A protein surface crowded with lysines poses an awkward chemical problem. Each lysine carries a positive charge on a long, flexible arm that is comfortable in water, and a binder has to offer it something comparable. This site, on an HMA domain-containing protein, mixes lysine-rich strands with nonpolar side chains and small polar ones, so a binder faces several kinds of chemistry at once.

The target sequence is: MEKAILQLETLSCPSCMQKIEGALKSVNGIDKDSIKVLFNSSKVKINFDSAVTSIEEIQKAIENVGYPVLKAKVKAA

The starting binder is an antibody Fv: VH: EVQLQQSGAELVRPGSSVKISCKGSGYIFILYATNWVKQRPGQGLEWIGQIDPLNGDINYNGKFKGKATLTADKSSSTAYMQLSSLTSEDSAVYFCASTSDGPSGYESFWGQGTSVTVSS VL: DIVLTQSPASLTVSLGQRATISCRASESVREFDDDKLHWYQQKPGQPPKLLIYRASNLASGIPARFSGSGSRTDFTLTINPVEADDVATYYCQQDLDDPLTFGGGTKLEIK

Modelled complex:
């Protein structure tokens, strides 16, 4: 398992969190219980299996629901 | 004016439970995580856990799993911590602290503390 | 767990002097451009009060004689000049990873 940390553009409303969380739950290989969407810092933290998915797929899922990713980092979980 | 008002001091017997409240005012309760911190007399600070009332997420320090239970009531802007199976090791002052890490900076507001004394 | 080691454990200074308190983290507390390291002051019978957030940012209402520096693993709180009101215990605290952890504290006394 690896940990993804993604910096988004500033989130403007709490409903954004539900859309982002929903998009991430549809990605194969993520740990759904690890999903953290941090509203005030506009960050996403998530654990994933790098054999199944990637930081690029996680980023794509977030961007597909309308939230640009400015920075992303992967570290050991 | 931001205030976190904690419930009053508790004197309890070993093996019992206690529930401490932390009522917030002067800020938007659901936008802050509520943390709980233990301080034994003359000792440092130990993080127990936090609850995020926006989505109900709870994170515990593993040392306090099974000892502490965190809840929150959005409608009353009140967070709660229950301590179970009390022993003398649980005698301490317990603080609540509301925190936010946002674009305007980091914020940390603390309650006055609740003294818990476990005495036979 | 990220261990925060403060030094010294206690410090005695004269009024008007500089006090310097060190905090070393067992691993980097940096996330992107931010060091997730904060400094608190606690006087007896009171809750902790935030002084410095993210290593070097002065919290609202805190006098400019308090400052923070350092990055990643090595951090310093400086009080210059020290005043009588500064008698307290000082803690560093990280919120990079759970569990959130505090340093062991540094007790400041005035000679």
């Amino acid at each position: 398992m690896e940990k993804a940390i993604l910096q988004l553009e500033t989130l403007s409303c709490p409903s954004c969190m539900q859309k982002i969380e929903g998009a991430l739950k549809s990605v194969n290989g993520i740990d759904k219980d690890s999903i953290k969407v941090l509203f005030n810092s506009s960050k996403v933290k998530i654990n994933f299996d790098s054999a199944v998915t990637s930081i690029e797929e996680i980023q794509k899922a977030i961007e597909n629901v309308g939230y640009p990713v400015l920075k992303a980092k992967v570290k050991a979980a | 004016e931001v205030q976190l008002q904690q419930s009053g001091a508790e004197l309890v017997r070993p093996g019992s439970s206690v529930k401490i409240s932390c009522k917030g005012s002067g800020y938007i309760f659901i936008l802050y995580a509520t943390n709980w911190v233990k301080q034994r007399p003359g000792q440092g600070l130990e993080w127990i856990g936090q609850i995020d009332p926006l989505n109900g997420d709870i994170n515990y320090n593993g040392k306090f799993k099974g000892k502490a239970t965190l809840t929150a009531d959005k409608s009353s802007s009140t967070a709660y911590m229950q301590l179970s199976s009390l022993t003398s090791e649980d005698s301490a002052v317990y603080f609540c602290a509301s925190t936010s890490d946002g674009p305007s900076g980091y914020e940390s507001f603390w309650g006055q503390g609740t003294s818990v004394t476990v005495s036979s | 767990d990220i261990v925060l080691t403060q030094s010294p454990a206690s410090l005695t200074v004269s009024l008007g002097q500089r006090a310097t308190i060190s905090c070393r983290a067992s691993e980097s507390v940096r996330e992107f451009d931010d060091d997730k390291l904060h400094w608190y002051q606690q006087k007896p019978g009171q809750p902790p009060k935030l002084l410095i957030y993210r290593a070097s940012n002065l919290a609202s209402g805190i006098p400019a004689r308090f400052s923070g520096s350092g990055s990643r693993t090595d951090f310093t709180l400086t009080i210059n000049p020290v005043e009588a009101d500064d008698v307290a215990t000082y803690y560093c605290q990280q919120d990079l990873d759970d569990p959130l952890t505090f340093g062991g504290g540094t007790k400041l006394e005035i000679k």

All structures and effects here are computed, by comparing predicted interfaces, and none is measured. Numbering runs sequentially along each chain, without a standard antibody scheme. Binder residues carry HC or LC for the heavy or light chain, and all others belong to the target. Each candidate is built from the running best and compared with it.

The first candidate combines LC Phe32→Glu in the CDR-L1 loop with LC Asp97→Pro in CDR-L3. The phenylalanine lies across the target's strands, against Ile5, Leu6, Gln7, Lys43, Lys71, Ala72 and Lys73, while the aspartate forms salt bridges with Lys3 and Lys75. Following these replacements, the binder is predicted to bind far more weakly. No reliable pose emerges. Losing either the ring's packing or the charge pairs could be responsible, and the starting design stays.

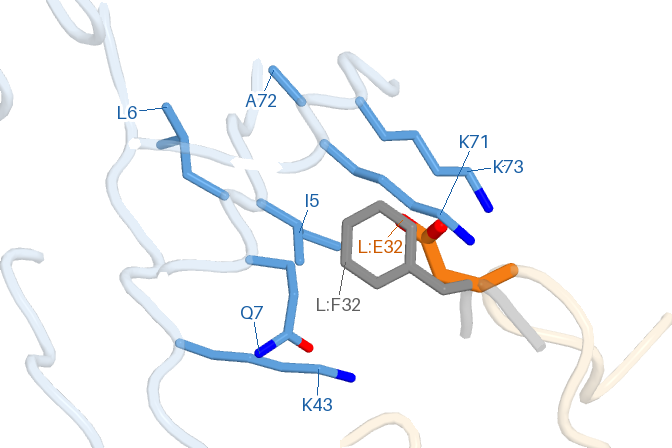
LC Phe32→Glu, with the old side chain in gray, the new one in orange and target residues including Ile5, Lys71 and Lys73 in blue. Dashes in these pictures mark polar contacts in a single prediction; the description keeps to bonds found in a majority of the models.

Next come HC Asn59→Phe in CDR-H2, HC Asp101→Tyr in CDR-H3 and LC Leu96→Gln in CDR-L3. The asparagine grazes Lys36, the aspartate makes a backbone-to-backbone hydrogen bond with Ser41, and the leucine just reaches Lys45 and Lys75. In the model, this combination strongly disfavors binding. The binder cannot be placed with confidence, so the cause stays open.

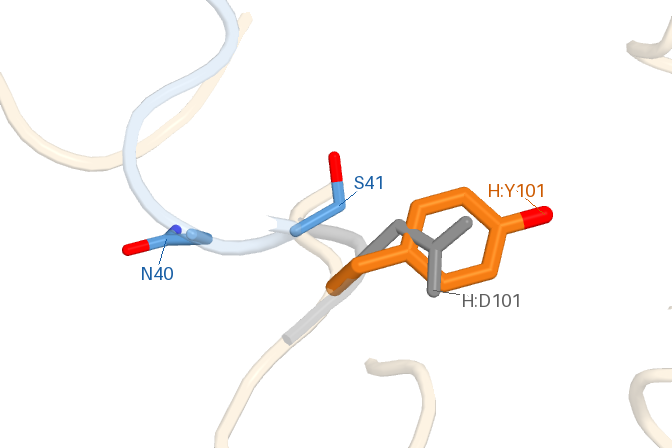
HC Asp101→Tyr beside Asn40 and Ser41, with the variant overlaid on the earlier pose.

HC Asp101→Thr and HC Pro103→Lys both alter CDR-H3, where the aspartate bonds to Ser41 and the proline brushes Asn40. The modelled complex shows severely impaired binding and no dependable pose. Proline restricts backbone motion, so its removal may loosen the loop, though the threonine could matter as much.

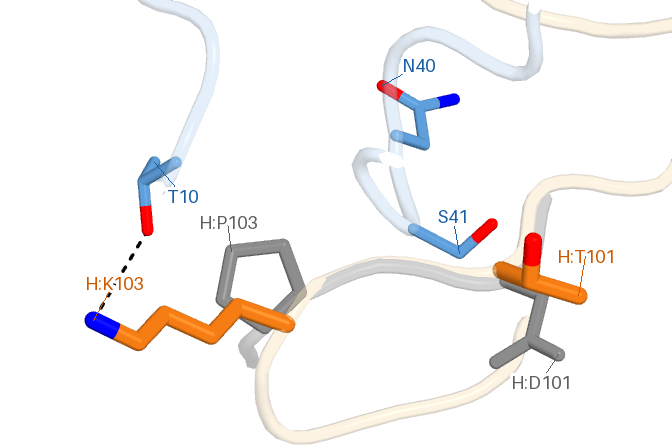
HC Asp101→Thr and HC Pro103→Lys near Thr10, Asn40 and Ser41.

Another candidate pairs HC Leu31→Val in CDR-H1 with HC Gly102→Arg in CDR-H3. The leucine rests against Phe39 and bonds through its backbone to Asn40, while the glycine hardly meets Asn40 and Ser41. Under these replacements, predicted binding is essentially unaffected. The arginine lies along Thr10, Phe39, Asn40 and Ser41 and hydrogen-bonds to the backbones of Leu11, Phe39 and Asn40. However, the HC Asp101 backbone bond shifts from Ser41 to Asn40, and LC Glu31 loses Ile5 and Lys45. Gains and losses seem to cancel, and the pair is not kept.

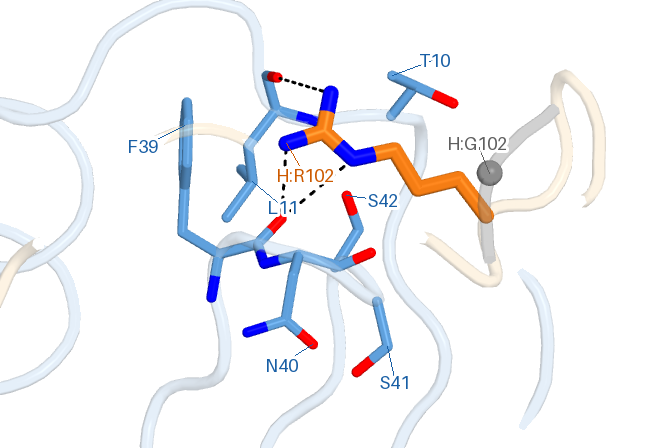
HC Gly102→Arg among Thr10, Leu11, Phe39, Asn40 and Ser41, with the old binder overlaid on the new pose.

HC Asp101→Asn and LC Leu96→Trp change the aspartate bonded to Ser41 and the leucine near Lys45 and Lys75. Following them, the binder is expected to bind much more weakly. Its placement is uncertain, leaving no contacts to distinguish lost charge from added bulk as the cause.

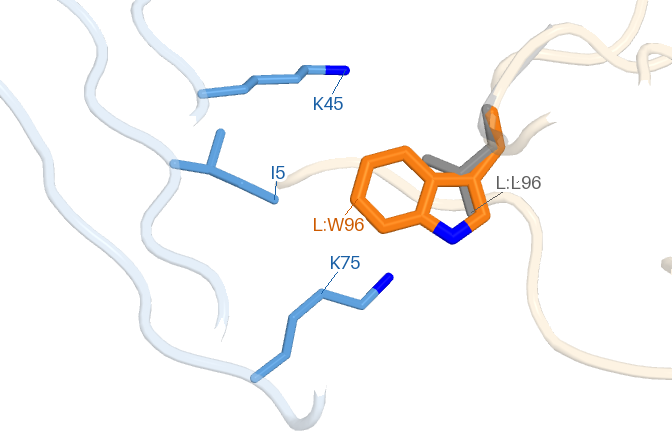
LC Leu96→Trp near Ile5, Lys45 and Lys75, overlaid on the earlier pose.

HC Ala33→Pro changes a CDR-H1 residue with no steady target contact, and LC Leu96→Asp changes that same lightly engaged leucine. Together they favor predicted binding, and both enter the running best. LC Asp96 forms a salt bridge with Lys75. Elsewhere, HC Asn55 gains a hydrogen bond to Glu21, and the LC Arg30 backbone gains one to Lys73. An acid plausibly suits this lysine-lined spot better than leucine, although the proline, still out of contact, may help by shaping its loop.

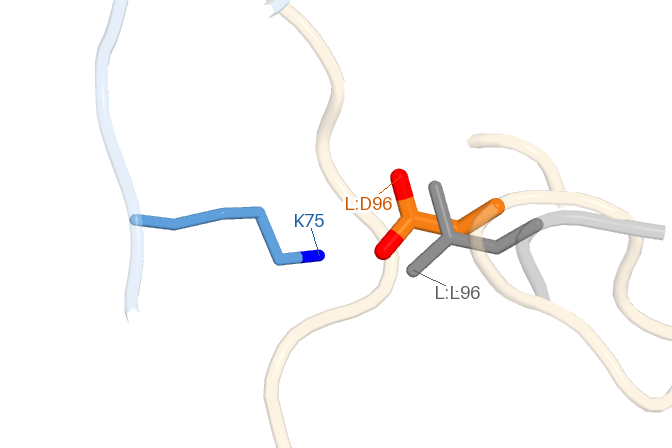
LC Leu96→Asp beside Lys75.

On this new background come LC Phe32→Val and LC Asp97→Asn. The ring covers the patch around Ile5, and the aspartate now pairs only with Lys3. Following these replacements, the complex shows greatly impaired computed binding, with no trustworthy pose. Valine offers less surface than phenylalanine, and neutral asparagine cannot form a salt bridge, so both are plausible costs.

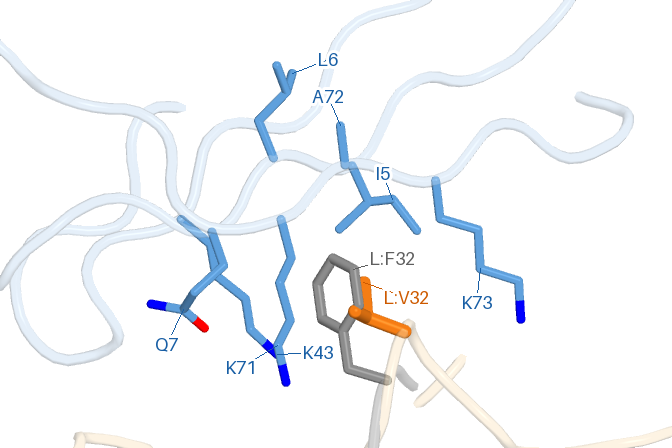
LC Phe32→Val facing Ile5, Gln7, Lys43 and Lys71 through Lys73.

LC Asp33→Gln in CDR-L1 and LC Asp98→Glu in CDR-L3 replace the salt-bridge partners of Lys71 and Lys36, respectively. Under this pair, predicted binding is worse. Each new residue only skims its lysine, although HC Asn59 picks up a hydrogen bond to Lys36. Glutamate keeps the charge yet loses the bridge, suggesting that side-chain length matters too.

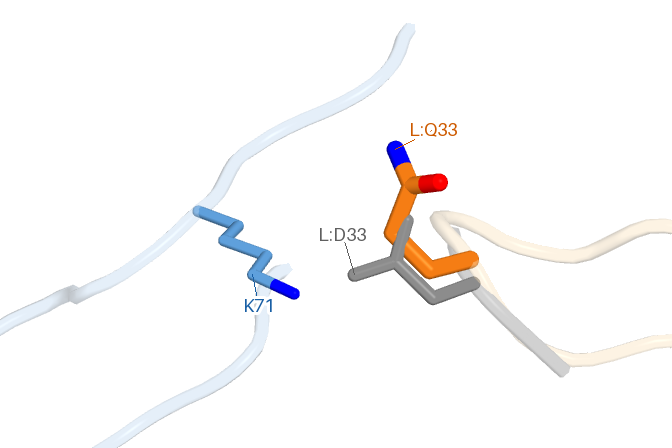
LC Asp33→Gln beside Lys71.

LC Phe32→Tyr and LC Asp97→Thr revisit the ring over Ile5 and the acid paired with Lys3. Following them, the binder is predicted to bind far more weakly, and no pose is convincing. Tyrosine adds only a hydroxyl, which can be costly to bury, but the missing acid might explain the result equally well.

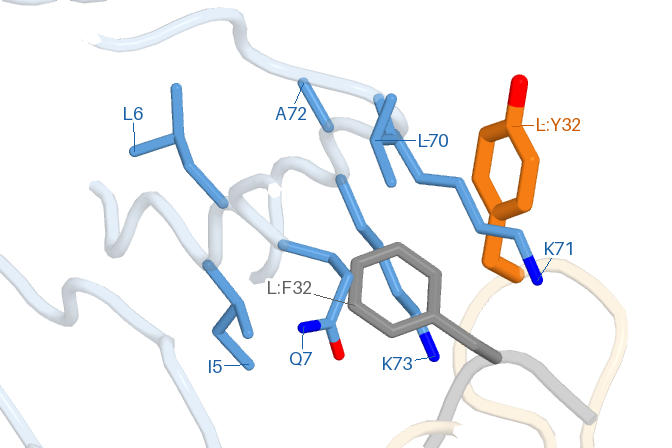
LC Phe32→Tyr near Ile5 through Gln7 and Leu70 through Lys73.

The next candidate carries HC Asp101→Asn, HC Pro103→Gly and LC Asp96→Glu. The old residues respectively bond to Ser41, brush Asn40 and pair with Lys75. This set disfavors modelled binding. LC Glu96 keeps the salt bridge and adds a backbone hydrogen bond to Lys45, but HC Asn101 loses the Ser41 bond, HC Gly103 makes no steady contact, and HC Asn55 loses its bond to Glu21. A more flexible CDR-H3 is one possible explanation.

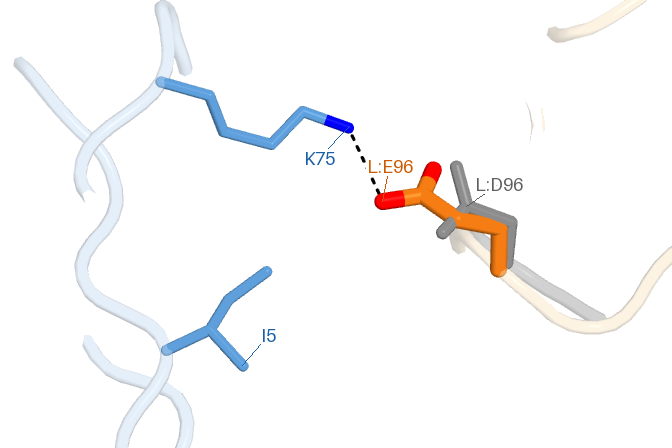
LC Asp96→Glu near Ile5 and Lys75.

HC Leu54→Phe in CDR-H2 and LC Phe32→Trp enlarge two nonpolar residues. The leucine sits against Pro14, Met17 and Phe39 on the target's helices, and the phenylalanine against the strands. The predicted complex shows sharply impaired binding. The tryptophan touches the same residues as its predecessor, while HC Phe54 keeps Met17 and trades Pro14 and Phe39 for Gln18. Backbone hydrogen bonds from HC Leu31 to Asn40 and LC Arg30 to Lys73 disappear, perhaps because the extra bulk displaces neighboring loops.

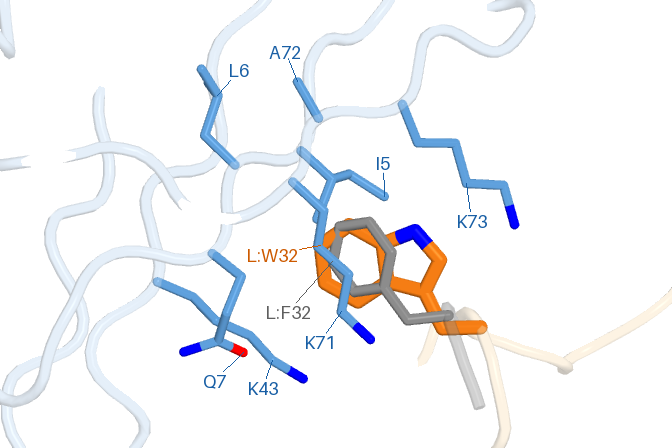
LC Phe32→Trp against Ile5, Gln7, Lys43 and Lys71 through Lys73.

HC Leu54→Met, HC Asn59→Gly and LC Phe32→Arg alter those same packing residues along with the asparagine near Lys36. Under these replacements, computed binding is far worse, and the pose is unresolved. Arginine would bring positive charge among lysines, a plausible penalty that cannot be separated from the other changes.

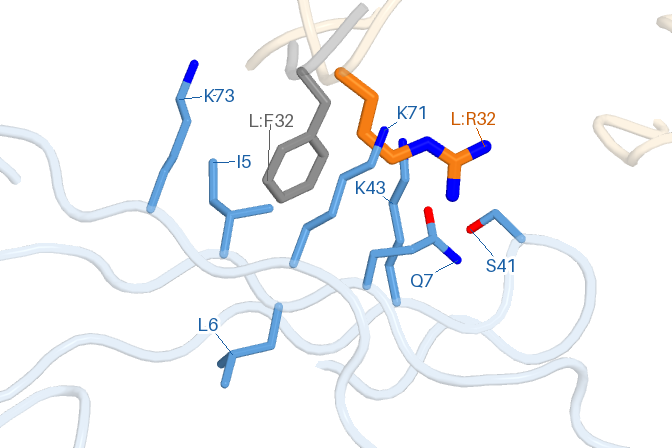
LC Phe32→Arg near Ile5, Lys43, Lys71 and Lys73, overlaid on the earlier pose.

HC Asp101→Tyr and HC Gly102→Ile come with LC Lys36→Arg in CDR-L1. The aspartate bonds to Ser41, the glycine grazes Asn40, and the binder's lysine sits near the like charges of Lys43 and Lys45. Following these replacements, the binder is expected to bind much more weakly. The tyrosine lies against Asn40 and Ser41, but its backbone bond moves to Asn40, and HC Leu31 loses its own bond there. The isoleucine adds little contact, and the arginine leaves a positive charge near Lys43. A shifted CDR-H3 may be the cost.

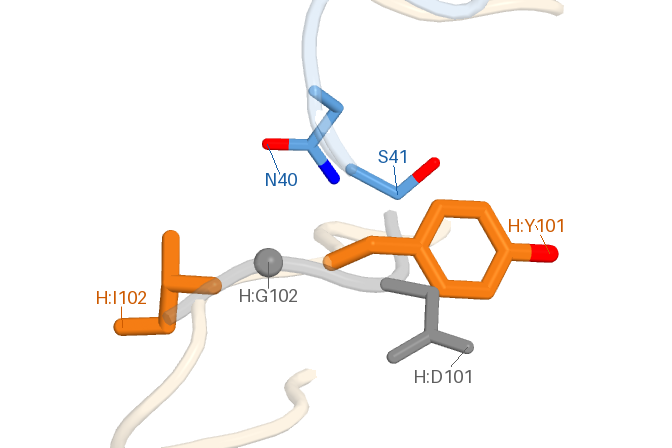
HC Asp101→Tyr and HC Gly102→Ile beside Asn40 and Ser41.

HC Asp101→Glu, LC Phe32→Trp and LC Asp96→Lys change the partners of Ser41, the Ile5 patch and Lys75. The combination heavily disfavors predicted binding and yields no reliable pose. Reversing the charge beside Lys75 probably turns attraction into repulsion, though the other replacements may contribute.

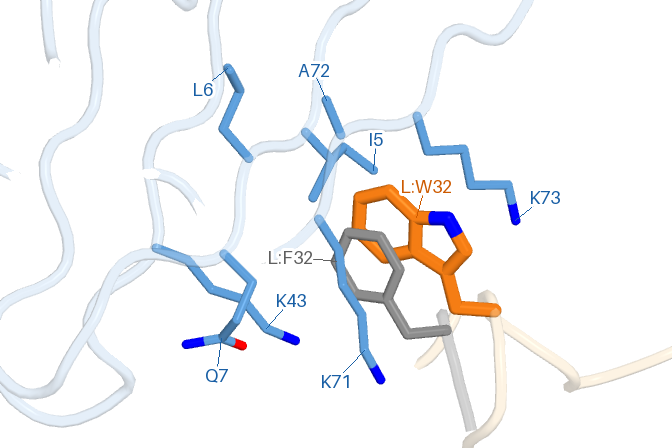
LC Phe32→Trp with Ile5 through Gln7, Lys43 and Lys71 through Lys73.

HC Tyr32→Thr in CDR-H1 is paired with HC Asp52→Phe in CDR-H2. The tyrosine has no steady contact, and the aspartate only just reaches Met17 and Val37. Following this pair, the complex shows improved predicted binding, and both are carried forward. HC Phe52 settles against Lys36 and Leu38, HC Gln50 gains a hydrogen bond to Lys36, and HC Thr32 brushes Asn40. HC Leu31 loses its Asn40 bond, and LC Phe32 loses Leu6. The new ring likely suits the leucine and the hydrocarbon stem of the lysine, but its effect is not isolated from the threonine's.

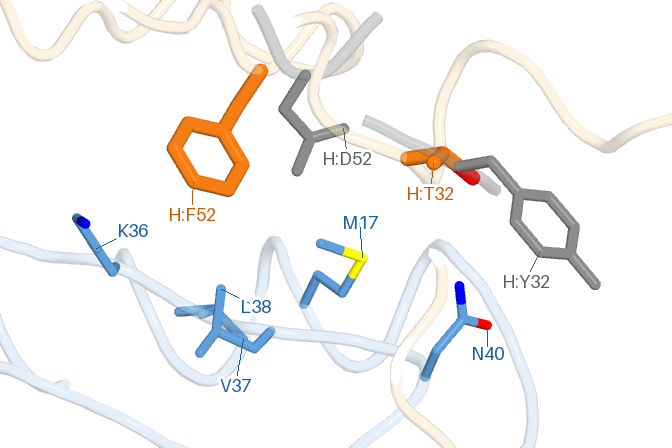
HC Asp52→Phe and HC Tyr32→Thr with Met17, Lys36, Val37, Leu38 and Asn40.

HC Asp101→His, HC Gly102→Thr and LC Lys36→Leu return to the Ser41 partner, the glycine by Asn40 and the positive charge near Lys43 and Lys45. Under these replacements, modelled binding is better, and all three join the running best. The histidine preserves the Ser41 backbone bond, while the threonine and leucine lightly touch Asn40 and Lys45, respectively. HC Ile30 gains packing against Pro14 and LC Asp96 a backbone bond to Lys3, though LC Phe32 loses Gln7 and LC Asp33 its bridge to Lys71. Relief of charge repulsion, which arginine could not provide, is a reasonable but unproven explanation.

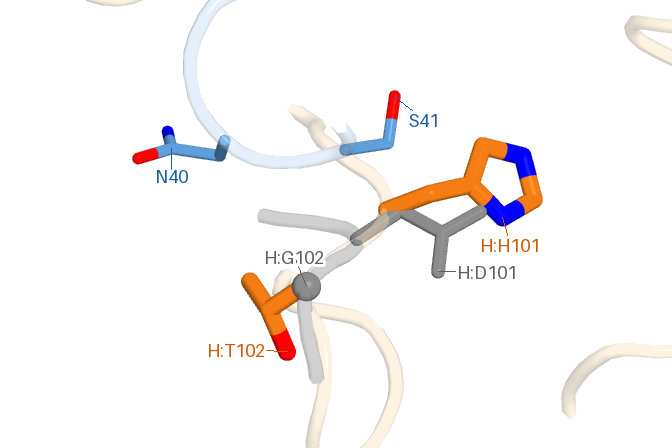
HC Asp101→His and HC Gly102→Thr beside Asn40 and Ser41.

HC Ile58→Val in CDR-H2 and LC Phe32→Leu trim two side chains. The isoleucine grazes the target's Asp33, and the ring now covers Ile5, Lys71, Ala72 and Lys73. Following these replacements, the binder is predicted to bind more weakly. The leucine reaches only Ile5 and Lys73, the valine has no steady contact, and HC Asn59 loses a hydrogen bond to the backbone of the target's Asp33. These losses apparently outweigh gains at Asn40 and a restored bridge to Lys71.

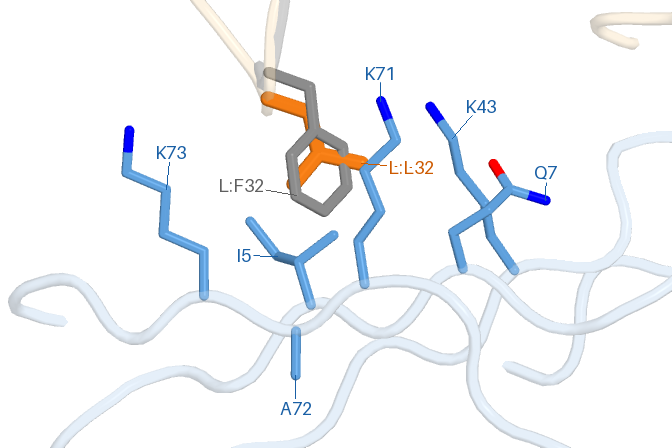
LC Phe32→Leu near Ile5, Lys71, Ala72 and Lys73.

Another candidate combines HC Asp57→Asn in CDR-H2, LC Glu31→Arg in CDR-L1 and LC Asp95→Ala in CDR-L3. HC Asp57 pairs with Lys25 while sitting near the like charge of Glu21. LC Glu31 rests on Ile5 and bridges Lys43 and Lys45, and LC Asp95 skims Lys45. The set strongly disfavors computed binding, leaving no dependable pose. Removing these acids and adding a base probably makes a poor match for the lysines.

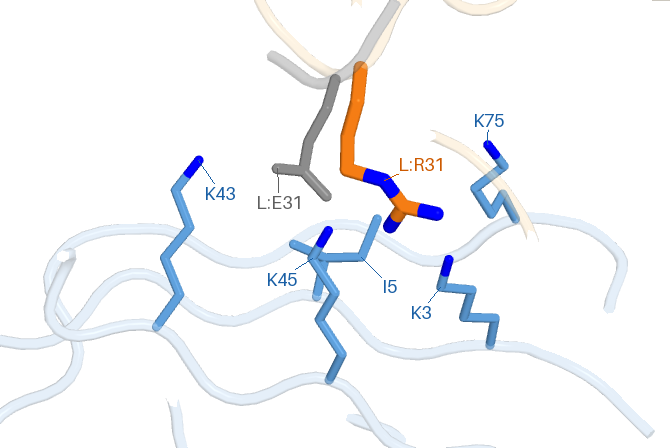
LC Glu31→Arg among Lys3, Ile5, Lys43, Lys45 and Lys75, overlaid on the earlier pose.

The best design overall carries HC Tyr32→Thr, HC Ala33→Pro, HC Asp52→Phe, HC Asp101→His, HC Gly102→Thr, LC Lys36→Leu and LC Leu96→Asp. It is predicted to bind far better than the start, with moderate confidence in the modelled interface.

Its sequence is: VH: EVQLQQSGAELVRPGSSVKISCKGSGYIFILTPTNWVKQRPGQGLEWIGQIFPLNGDINYNGKFKGKATLTADKSSSTAYMQLSSLTSEDSAVYFCASTSHTPSGYESFWGQGTSVTVSS VL: DIVLTQSPASLTVSLGQRATISCRASESVREFDDDLLHWYQQKPGQPPKLLIYRASNLASGIPARFSGSGSRTDFTLTINPVEADDVATYYCQQDDDDPLTFGGGTKLEIK

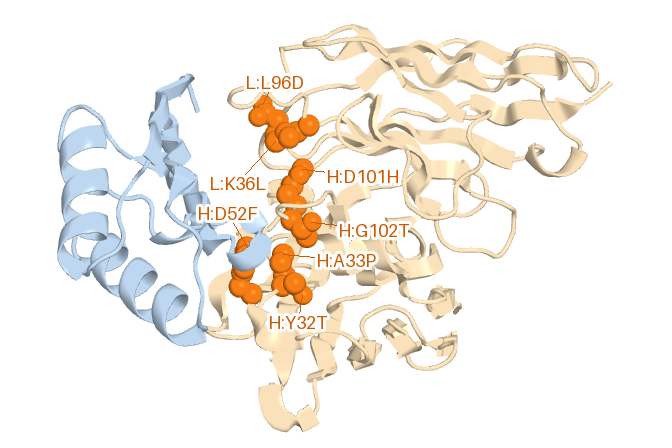
The whole final complex, with the target in pale blue, the binder in pale orange and side chains that differ from the start as orange spheres.

The predictions favor a binder that meets this target's lysines with well-placed acids: LC Glu31 for Lys43 and Lys45, LC Asp96 for Lys75, LC Asp97 for Lys3, LC Asp98 for Lys36 and HC Asp57 for Lys25. They also favor nonpolar side chains sized to each patch, with LC Phe32 over Ile5 and Ala72, HC Phe52 against Lys36 and Leu38, and HC Ile30, HC Leu31 and HC Leu54 on the helices around Pro14. In CDR-H3, the preferred designs keep HC Ser100 bonded to Asn40 and the backbone of HC position 101 bonded to Ser41, which both aspartate and histidine allow.

The models argue against positive charge facing the lysines at LC positions 31, 32, 36 and 96, against stripping out paired acids, and against disturbing the Ser41 bond without compensation. Every candidate that replaces LC Phe32 has weaker predicted binding, even with another aromatic ring. Because the replacements always come in groups, these preferences are firmer as an overall pattern than for any single residue.